# Fitting a minibinder to an OmpA-like domain

Picture a phenylalanine on a β-strand, its greasy ring sharing a protein surface with acidic side chains. That surface belongs to our target, an OmpA-like domain-containing protein from Cupriavidus, and we approach it with a 64-residue minibinder. Nothing here has been assayed: every structure and every effect on binding is a model's prediction.

Here is the target: MKMLTTSRVTSSVLSKAAAVFWLSCASLSGAIACSPVRSLDLTFPVESSALDTAQALRLGSWIADLKSSFPNYERVFIAGHVDESEKGDKRLAHDRADTVRRFLADRGFGIARIHIEELGTSYNKPIAGLPTRSASIDFLPACPHECCGRSTNTAGDRGSPMPDR

And here is the starting binder: QLTIEKISDDEYVLPGRGEIISKKGLKELIARIEPGDIPKFLEDVPPSTLNSIRRIAKYLISKQ

Predicted structure:
């Protein structure tokens, strides 16, 4: 069977290529940048602070991913925004952020670790391109996590455990 | 995404940018970003990321 002999030679060459391939993969897997912060933007209907079903599902799925990734959390930041065409003011921006805060609190997140900002339209002018009818969330994990050799420089605040369910 | 991290009492870093920033330097950076005076080394950073950096930096400065 001459094809089996050729296959053995081909397998030897393939083994060398596989070794080079593994070396290349190892080169790509180096610790590049370590950023523990996780962010989500949610959108709202015009003149509304209610999350529609799609946005509520996005938020719920995102929270589940956080719970699977991090045993502890330090802080959650929520900023509410409005479009310039909306008659809403700081109140609508606040209510959008508060809707998200209540969603988190209902799932066991501690209110003392949740901070709200009402940015209104001010956020859109200096830094263009952000969603206008929105709330922005930044999640800051506490140790342990992949970045703790670098990102947790304060020994005193170990955060709170991620809530169950 | 780019963020701001506290290394020690007076050392902060933007991972991937390589600069260590003092607490005073970080306060000055925030004071520039808030009115929209974006430093050249951050001109390519998305607005949502700049706002995230601002919020987290203010928090880290206020920690005891």
């Amino acid at each position: 069977m001459k094809m089996l002999t050729t296959s053995r030679v081909t397998s030897s060459v393939l083994s060398k290529a596989a070794a080079v391939f593994w070396l290349s993969c190892a080169s790509l897997s180096g610790a590049i940048a370590c950023s523990p912060v996780r962010s989500l933007d949610l959108t709202f209907p015009v003149e509304s602070s209610a999350l529609d079903t799609a946005q509520a599902l996005r938020l719920g799925s995102w929270i589940a991913d956080l719970k699977s990734s991090f045993p502890n959390y330090e802080r959650v930041f929520i900023a509410g925004h409005v479009d310039e065409s909306e008659k809403g003011d700081k109140r609508l921006a606040h209510d959008r952020a508060d809707t998200v805060r209540r969603f988190l609190a209902d799932r066991g997140f501690g209110i003392a670790r949740i901070h709200i900002e009402e940015l209104g339209t001010s956020y859109n002018k200096p830094i263009a391109g952000l969603p206008t009818r929105s709330a922005s969330i930044d999640f800051l994990p506490a140790c342990p996590h992949e970045c703790c050799g670098r990102s947790t420089n304060t020994a005193g605040d170990r955060g709170s455990p991620m809530p169950d369910r | 995404q780019l963020t701001i991290e506290k290394i020690s009492d007076d050392e902060y870093v933007l991972p991937g940018r390589g600069e260590i920033i003092s607490k005073k330097g970080l306060k000055e950076l925030i004071a520039r970003i808030e009115p929209g005076d974006i430093p050249k080394f951050l001109e390519d950073v998305p607005p949502s990321t700049l706002n995230s950096i601002r919020r987290i930096a203010k928090y880290l400065i206020s920690k005891q």

The binder's second helix lays Ile56 and Tyr59 against that ring, the target's Phe77. The binder's Arg54, Arg55 and Lys63 form salt bridges with the target's Glu117, Asp138 and Glu74, respectively, while its first strand lies by the target's Ser35 and Val37. Each step makes a few swaps in the best binder so far, which we call the template.

## Ser8→Phe/Glu34→Ala/Lys63→Asn

These swaps sharply weaken predicted affinity, and no reliable pose emerges. In the template, Ser8 only grazes the target's Asn153 and Glu34 has no steady partner. Asparagine cannot replace Lys63's charge beside the target's Glu74, a plausible cost, though any of the three could be responsible.

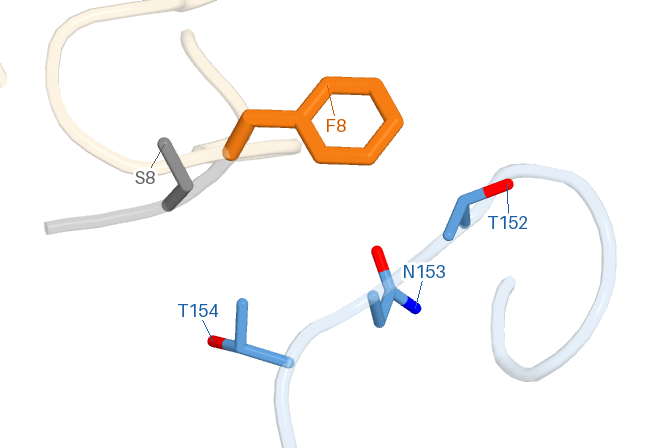
Ser8→Phe near the target's Thr152, Asn153 and Thr154, with the old side chain gray, the new one orange and target residues blue. Dashes in these pictures mark polar contacts in a single prediction; only those that persist from model to model count as bonds in the text.

## Arg54→Glu/Arg55→Asn

This pair makes modelled binding much weaker, leaving the pose uncertain. Both arginines sit on the second helix, facing the target's Glu117 and Asp138. We remove their positive charges and bring an acid toward an acidic patch, so lost attraction and new repulsion probably both contribute.

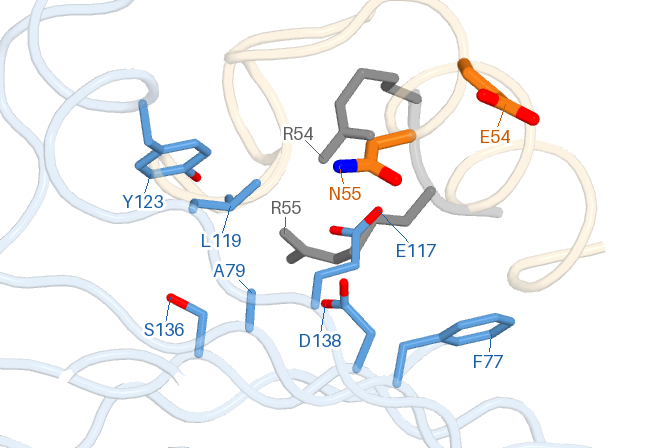
Arg54→Glu/Arg55→Asn laid onto the template's pose, near the target's Phe77, Glu117 and Asp138.

## Leu50→Phe/Asn51→Gln/Arg54→Ser

The resulting complex is likely looser than the template's, and its geometry is unresolved. Leu50 has no steady contact to lose, but Asn51 rests against the target's Tyr123. Serine at 54 is short and neutral, unable to bridge to the target's Glu117, which may explain part of the decline.

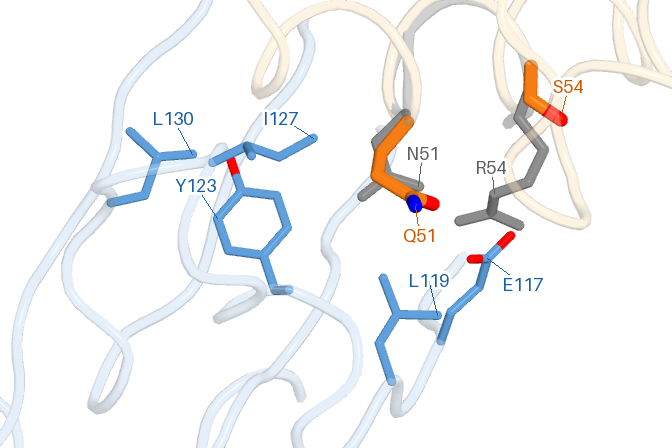
Asn51→Gln/Arg54→Ser beside the target's Glu117, Tyr123 and Ile127.

## Pro15→Leu/Glu34→Lys/Lys63→His

The computed verdict is destabilizing for binding, with no trustworthy pose. Pro15, on the second strand, only brushes the target's Cys34, and the binder's Glu34 has no lasting contact. Histidine is usually uncharged, so it probably substitutes poorly for lysine opposite the target's Glu74.

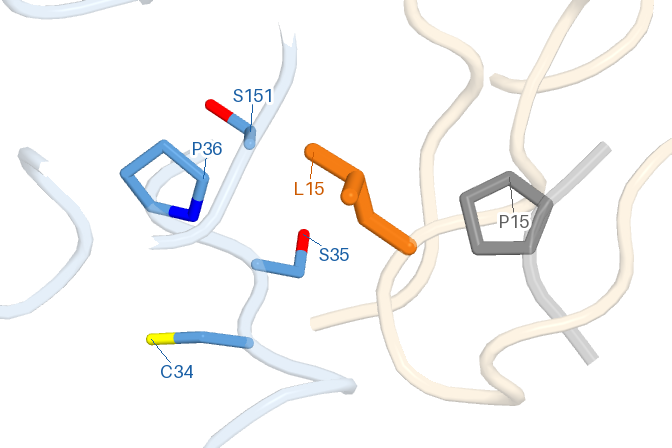
Pro15→Leu near the target's Cys34, Ser35 and Pro36.

## Glu5→Gln/Pro15→His

Computationally, this binder compares favorably with the template. Where Glu5 merely skims the surface, Gln5 lies against the target's Cys147 and hydrogen-bonds to its backbone. An amide can donate a hydrogen bond, which a carboxylate cannot. Meanwhile His15 settles against the target's Pro36. Either swap may supply the gain, and we carry both forward.

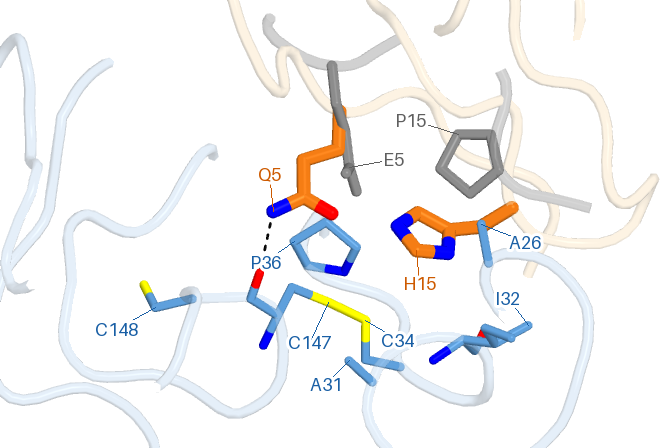
Glu5→Gln/Pro15→His among the target's Cys34, Pro36 and Cys147.

## Thr3→Ser/Ser48→Thr

With these swaps, the predicted hold on the target tightens. Ser3, on the first strand, keeps threonine's contact with the target's Val37 and adds a hydrogen bond to its Ser35. On the second helix, Ser48 has no steady partner in this template, whereas Thr48 reaches the target's Pro131, perhaps through its extra methyl group. Both join the template.

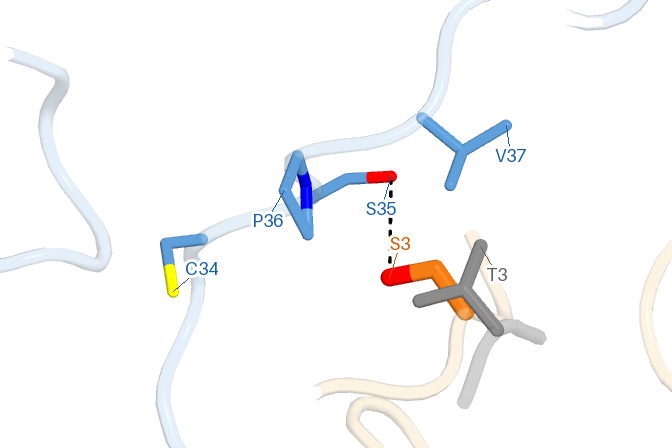
Thr3→Ser beside the target's Ser35, Pro36 and Val37.

## Gln5→Glu/Ile33→Gln

Predicted affinity falls steeply, and the pose becomes unreliable. Returning to glutamate removes the amide that bonds to the backbone of the target's Cys147. Yet the starting binder docks with Glu5, so suspicion also falls on Ile33. It hardly reaches the target's Ile127, but a polar replacement might disturb the binder's first helix.

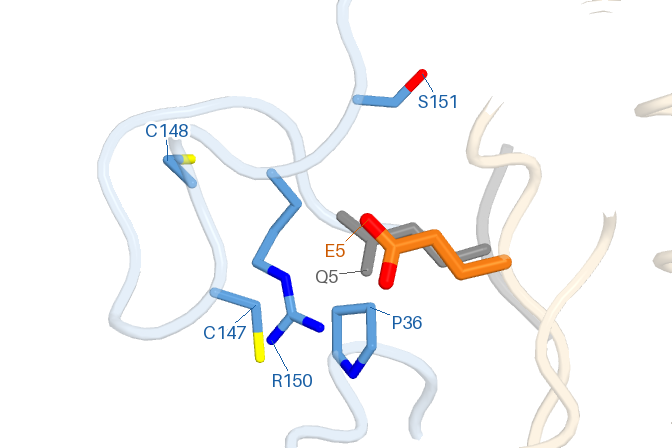
Gln5→Glu near the target's Pro36, Cys147 and Cys148.

## Ile4→Val/Gly16→Gln/Pro35→Ser

This trio makes modelled binding stronger, though local contacts do not explain why. Positions 4 and 35 have no steady target contact before or after, and loop residue Gln16, like glycine, only grazes the target's Ile32.

The differences appear on the second helix. Leu50 meets the target's Ile127, Arg54 meets its Pro126, and Arg55 trades packing against its Glu117 for a hydrogen bond to its Ser136. The binder may be seated a little differently. All three swaps stay.

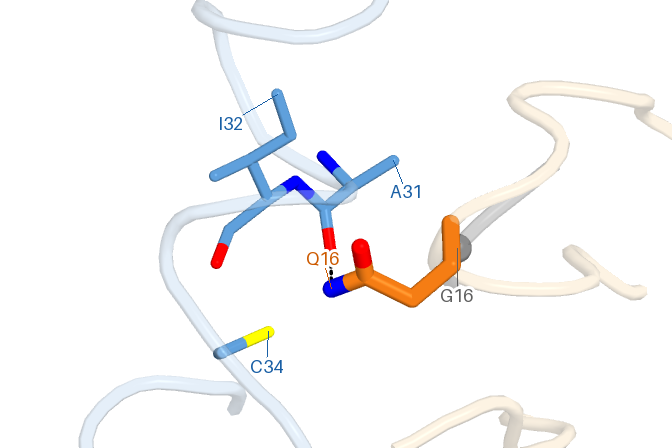
Gly16→Gln beside the target's Ala31, Ile32 and Cys34.

## Gln5→Leu/Thr48→Ile

This complex is expected to be looser than the template's. Leu5 touches the target's Pro36 and Cys147 but gives up glutamine's hydrogen bond. Ile48 keeps the target's Pro131 and adds its Asp41, a poor partner for a hydrocarbon. The binder's Lys6 and Ile7 even gain backbone hydrogen bonds, so extra contact evidently need not pay for lost polar side chains.

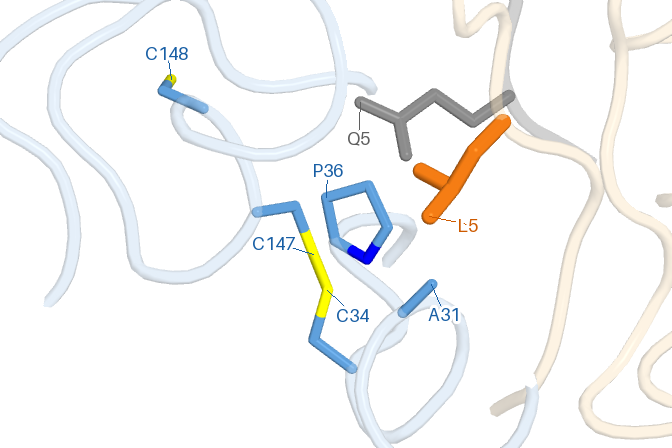
Gln5→Leu among the target's Cys34, Pro36 and Cys147.

## Ile21→Leu/Glu34→Ile/Phe41→Tyr

Here the computed verdict is stabilizing for binding. Positions 21 and 41 make no steady target contact in either form. On the first helix, Glu34 skims the target's Pro126, and Ile34 skims its Ile127 too. Elsewhere, Arg55 regains packing against the target's Glu117, while Leu50 slips from its Ile127. A nonpolar residue may suit that greasy loop, but these light contacts leave the gain largely unexplained. This becomes our template.

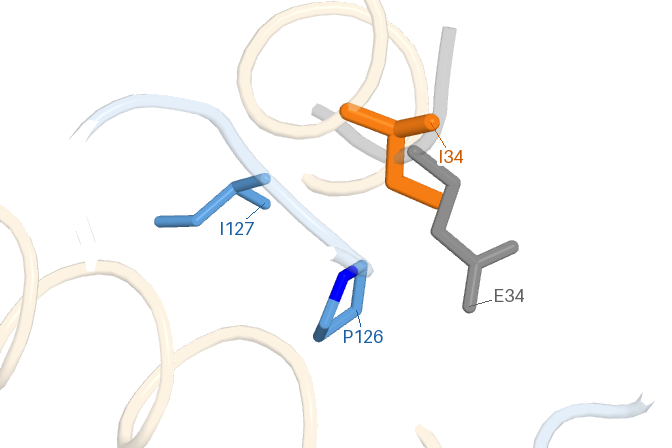
Glu34→Ile next to the target's Pro126 and Ile127.

## Gln16→Leu/Ser52→Ala/Arg55→Gln

In the calculation, this binder compares very unfavorably and finds no dependable pose. In the current template, Gln16 hydrogen-bonds to the backbone of the target's Ile32 and Ala33, and Ser52 to its Asp138. Arg55 lies on the target's Phe77, bridges its Glu117 and Asp138, and bonds to its Ser136. We remove an amide, a hydroxyl and a charge together, so we cannot apportion the damage.

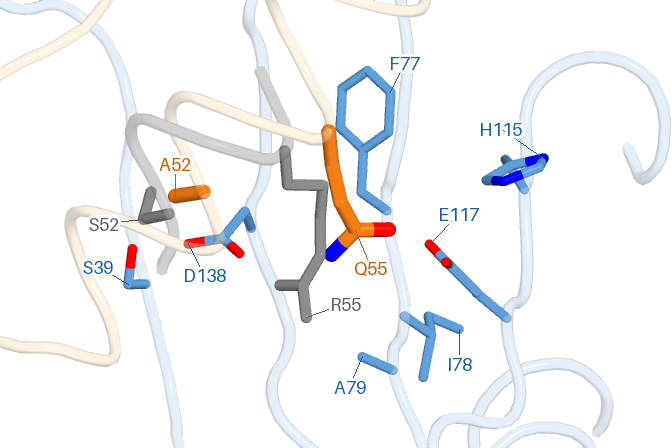
Ser52→Ala/Arg55→Gln facing the target's Phe77, Glu117 and Asp138.

## Ser52→Asn/Arg54→Ile/Tyr59→Glu

The predicted hold loosens greatly, with no convincing pose. Tyr59 normally spreads across the target's Glu74, Arg75, Phe77 and Leu140, hydrogen-bonding to that Glu74. Glutamate replaces the broad ring with a likely repulsive charge. Isoleucine at 54 also forfeits a salt bridge, and asparagine may not reproduce Ser52's bond to the target's Asp138.

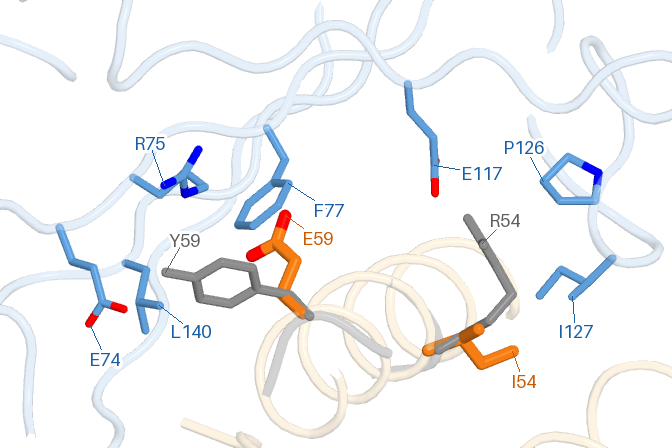
Arg54→Ile/Tyr59→Glu laid onto the template's pose, near the target's Glu74, Phe77, Glu117 and Leu140.

## Gln5→Leu/Pro47→Ala/Arg54→Gln

These swaps greatly weaken predicted affinity, although we do have a pose to inspect. Leu5 again lacks the hydrogen bond to the target's Cys147. Position 47 shifts from the target's Gly129 to its Ile127 and Leu130. Gln54 scarcely reaches the target's Glu117, suggesting that polarity without arginine's charge and length is insufficient. The binder's Gln1 and Arg55 also lose hydrogen bonds.

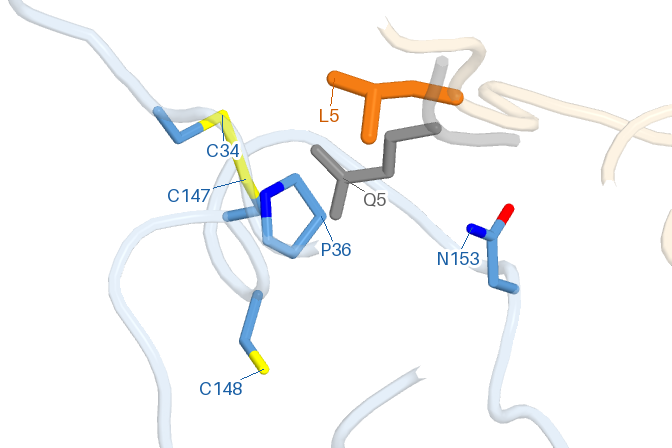
Gln5→Leu beside the target's Pro36, Cys147 and Cys148.

## Ile34→Val/Lys63→Arg

This pair makes modelled binding essentially no different. Val34 brushes the target's Pro126 and Ile127 just as isoleucine does. Arg63 preserves the salt bridge to the target's Glu74 and adds some packing against it. Recalling asparagine and histidine here, we can infer that positive charge matters more than its carrier. The template stays unchanged.

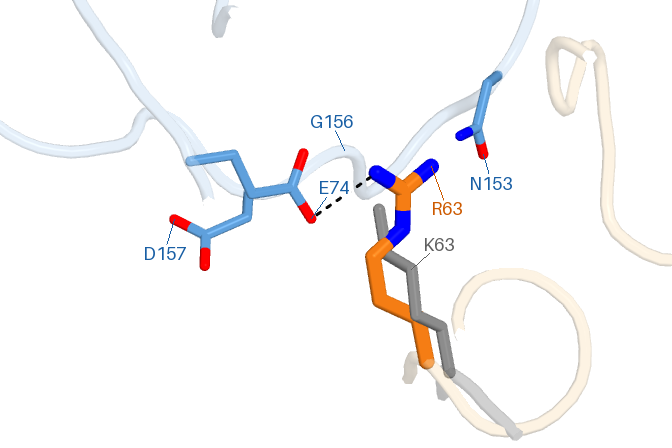
Lys63→Arg near the target's Glu74, Asn153 and Asp157.

## Ser3→Thr/Val4→Ile/Thr48→Ser

This complex is likely far looser than the template's. All three swaps restore starting residues. Thr3 spreads from the target's Val37 onto its Ser35 and Pro36, while position 4 still has no steady contact. Ser48 lets go of the target's Pro131, and Arg55 loses its bond to the target's Ser136. Single methyl groups may thus influence how the whole binder sits.

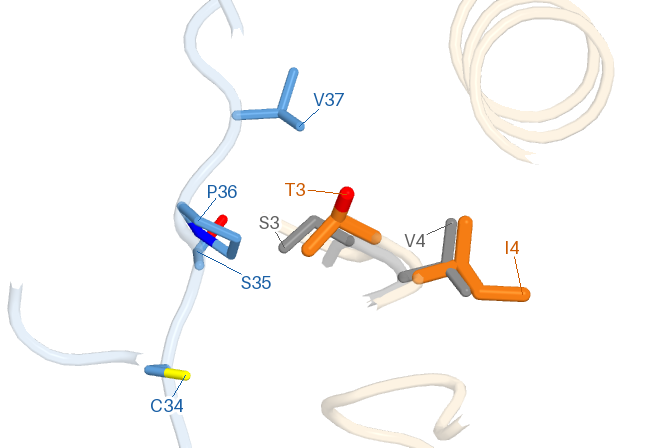
Ser3→Thr/Val4→Ile alongside the target's Ser35, Pro36 and Val37.

## Gln1→Phe/Arg54→Tyr

The computed verdict is strongly destabilizing for binding. At the binder's N-terminus, Phe1 keeps the backbone hydrogen bond to the target's Ser35, but its ring cannot hydrogen-bond to the target's Ser39. Tyr54 abandons the target's Glu117 and Pro126, only grazing its Ile127. At both positions, aromatic bulk seems a poor exchange for a specific polar partnership.

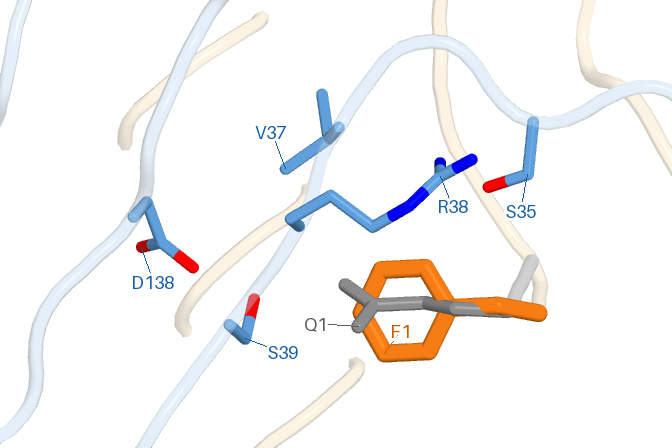
Gln1→Phe near the target's Ser35, Val37 and Ser39.

## Gln1→Arg/Leu50→Phe/Arg54→Glu

Computationally, this binder fares far worse than the template. Arg1 preserves glutamine's hydrogen bonds to the target's Ser35 and Ser39, and Phe50 loses only a faint touch on its Ile127. Glu54, however, has no steady contact where arginine engages the target's Glu117 and Pro126, and the binder's Ile33 and Asn51 lose packing nearby. Charge reversal is the likeliest cause, though it is not isolated.

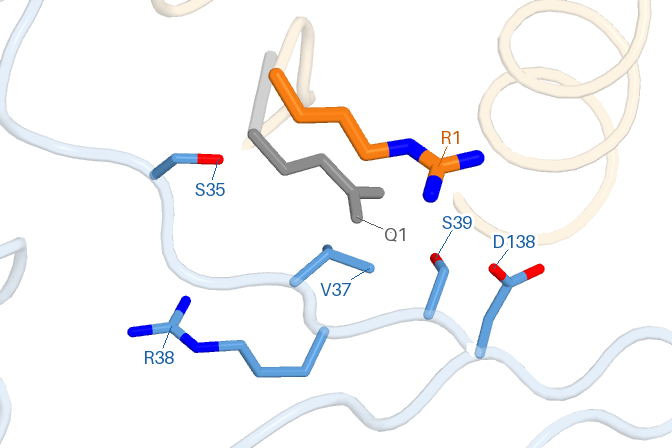
Gln1→Arg near the target's Ser35, Arg38 and Ser39.

## What this target asks of a binder

The best design is the template formed by Ile21→Leu/Glu34→Ile/Phe41→Tyr. It also carries Glu5→Gln/Pro15→His, Thr3→Ser/Ser48→Thr and Ile4→Val/Gly16→Gln/Pro35→Ser. It is predicted to bind far better than the starting design, with a confidently modelled interface.

Its sequence is: QLSVQKISDDEYVLHQRGEILSKKGLKELIARIISGDIPKYLEDVPPTTLNSIRRIAKYLISKQ

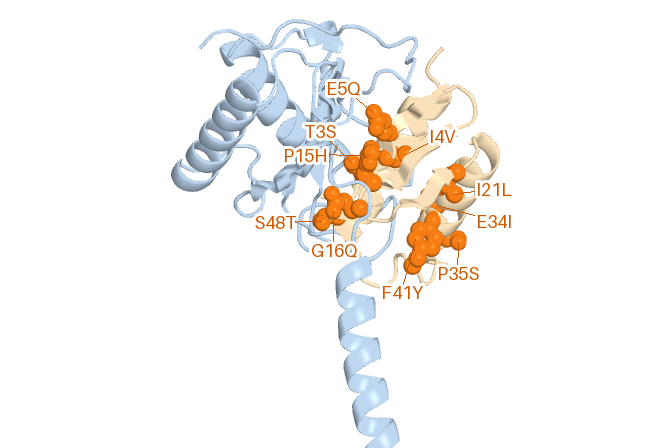
The whole final complex, with the target pale blue, the binder pale orange and side chains that differ from the start as orange spheres.

The predictions favor a helix that answers the target's acids with positive charge: Arg54 for its Glu117, Arg55 for its Glu117 and Asp138, and lysine or arginine at 63 for its Glu74. The same helix offers Ser52's hydroxyl to the target's Asp138, covers its Phe77 with nonpolar Ile56 and aromatic Tyr59, and sets Thr48 against its Pro131.

On the strand side, they favor a hydrogen-bonding side chain at position 1 for the target's Ser39, a small Ser3 by its Val37, and Gln5's amide for the backbone of its Cys147. His15 fits among the target's Ile32, Cys34, Pro36 and Cys147, with Gln16 bonding to the neighboring backbone.

Because the swaps always come in groups, each preference remains an inference. Still, the predictions argue against placing acids opposite the target's acids, trading hydrogen-bonding side chains for greasy bulk and, most consistently, giving up the binder's Arg54.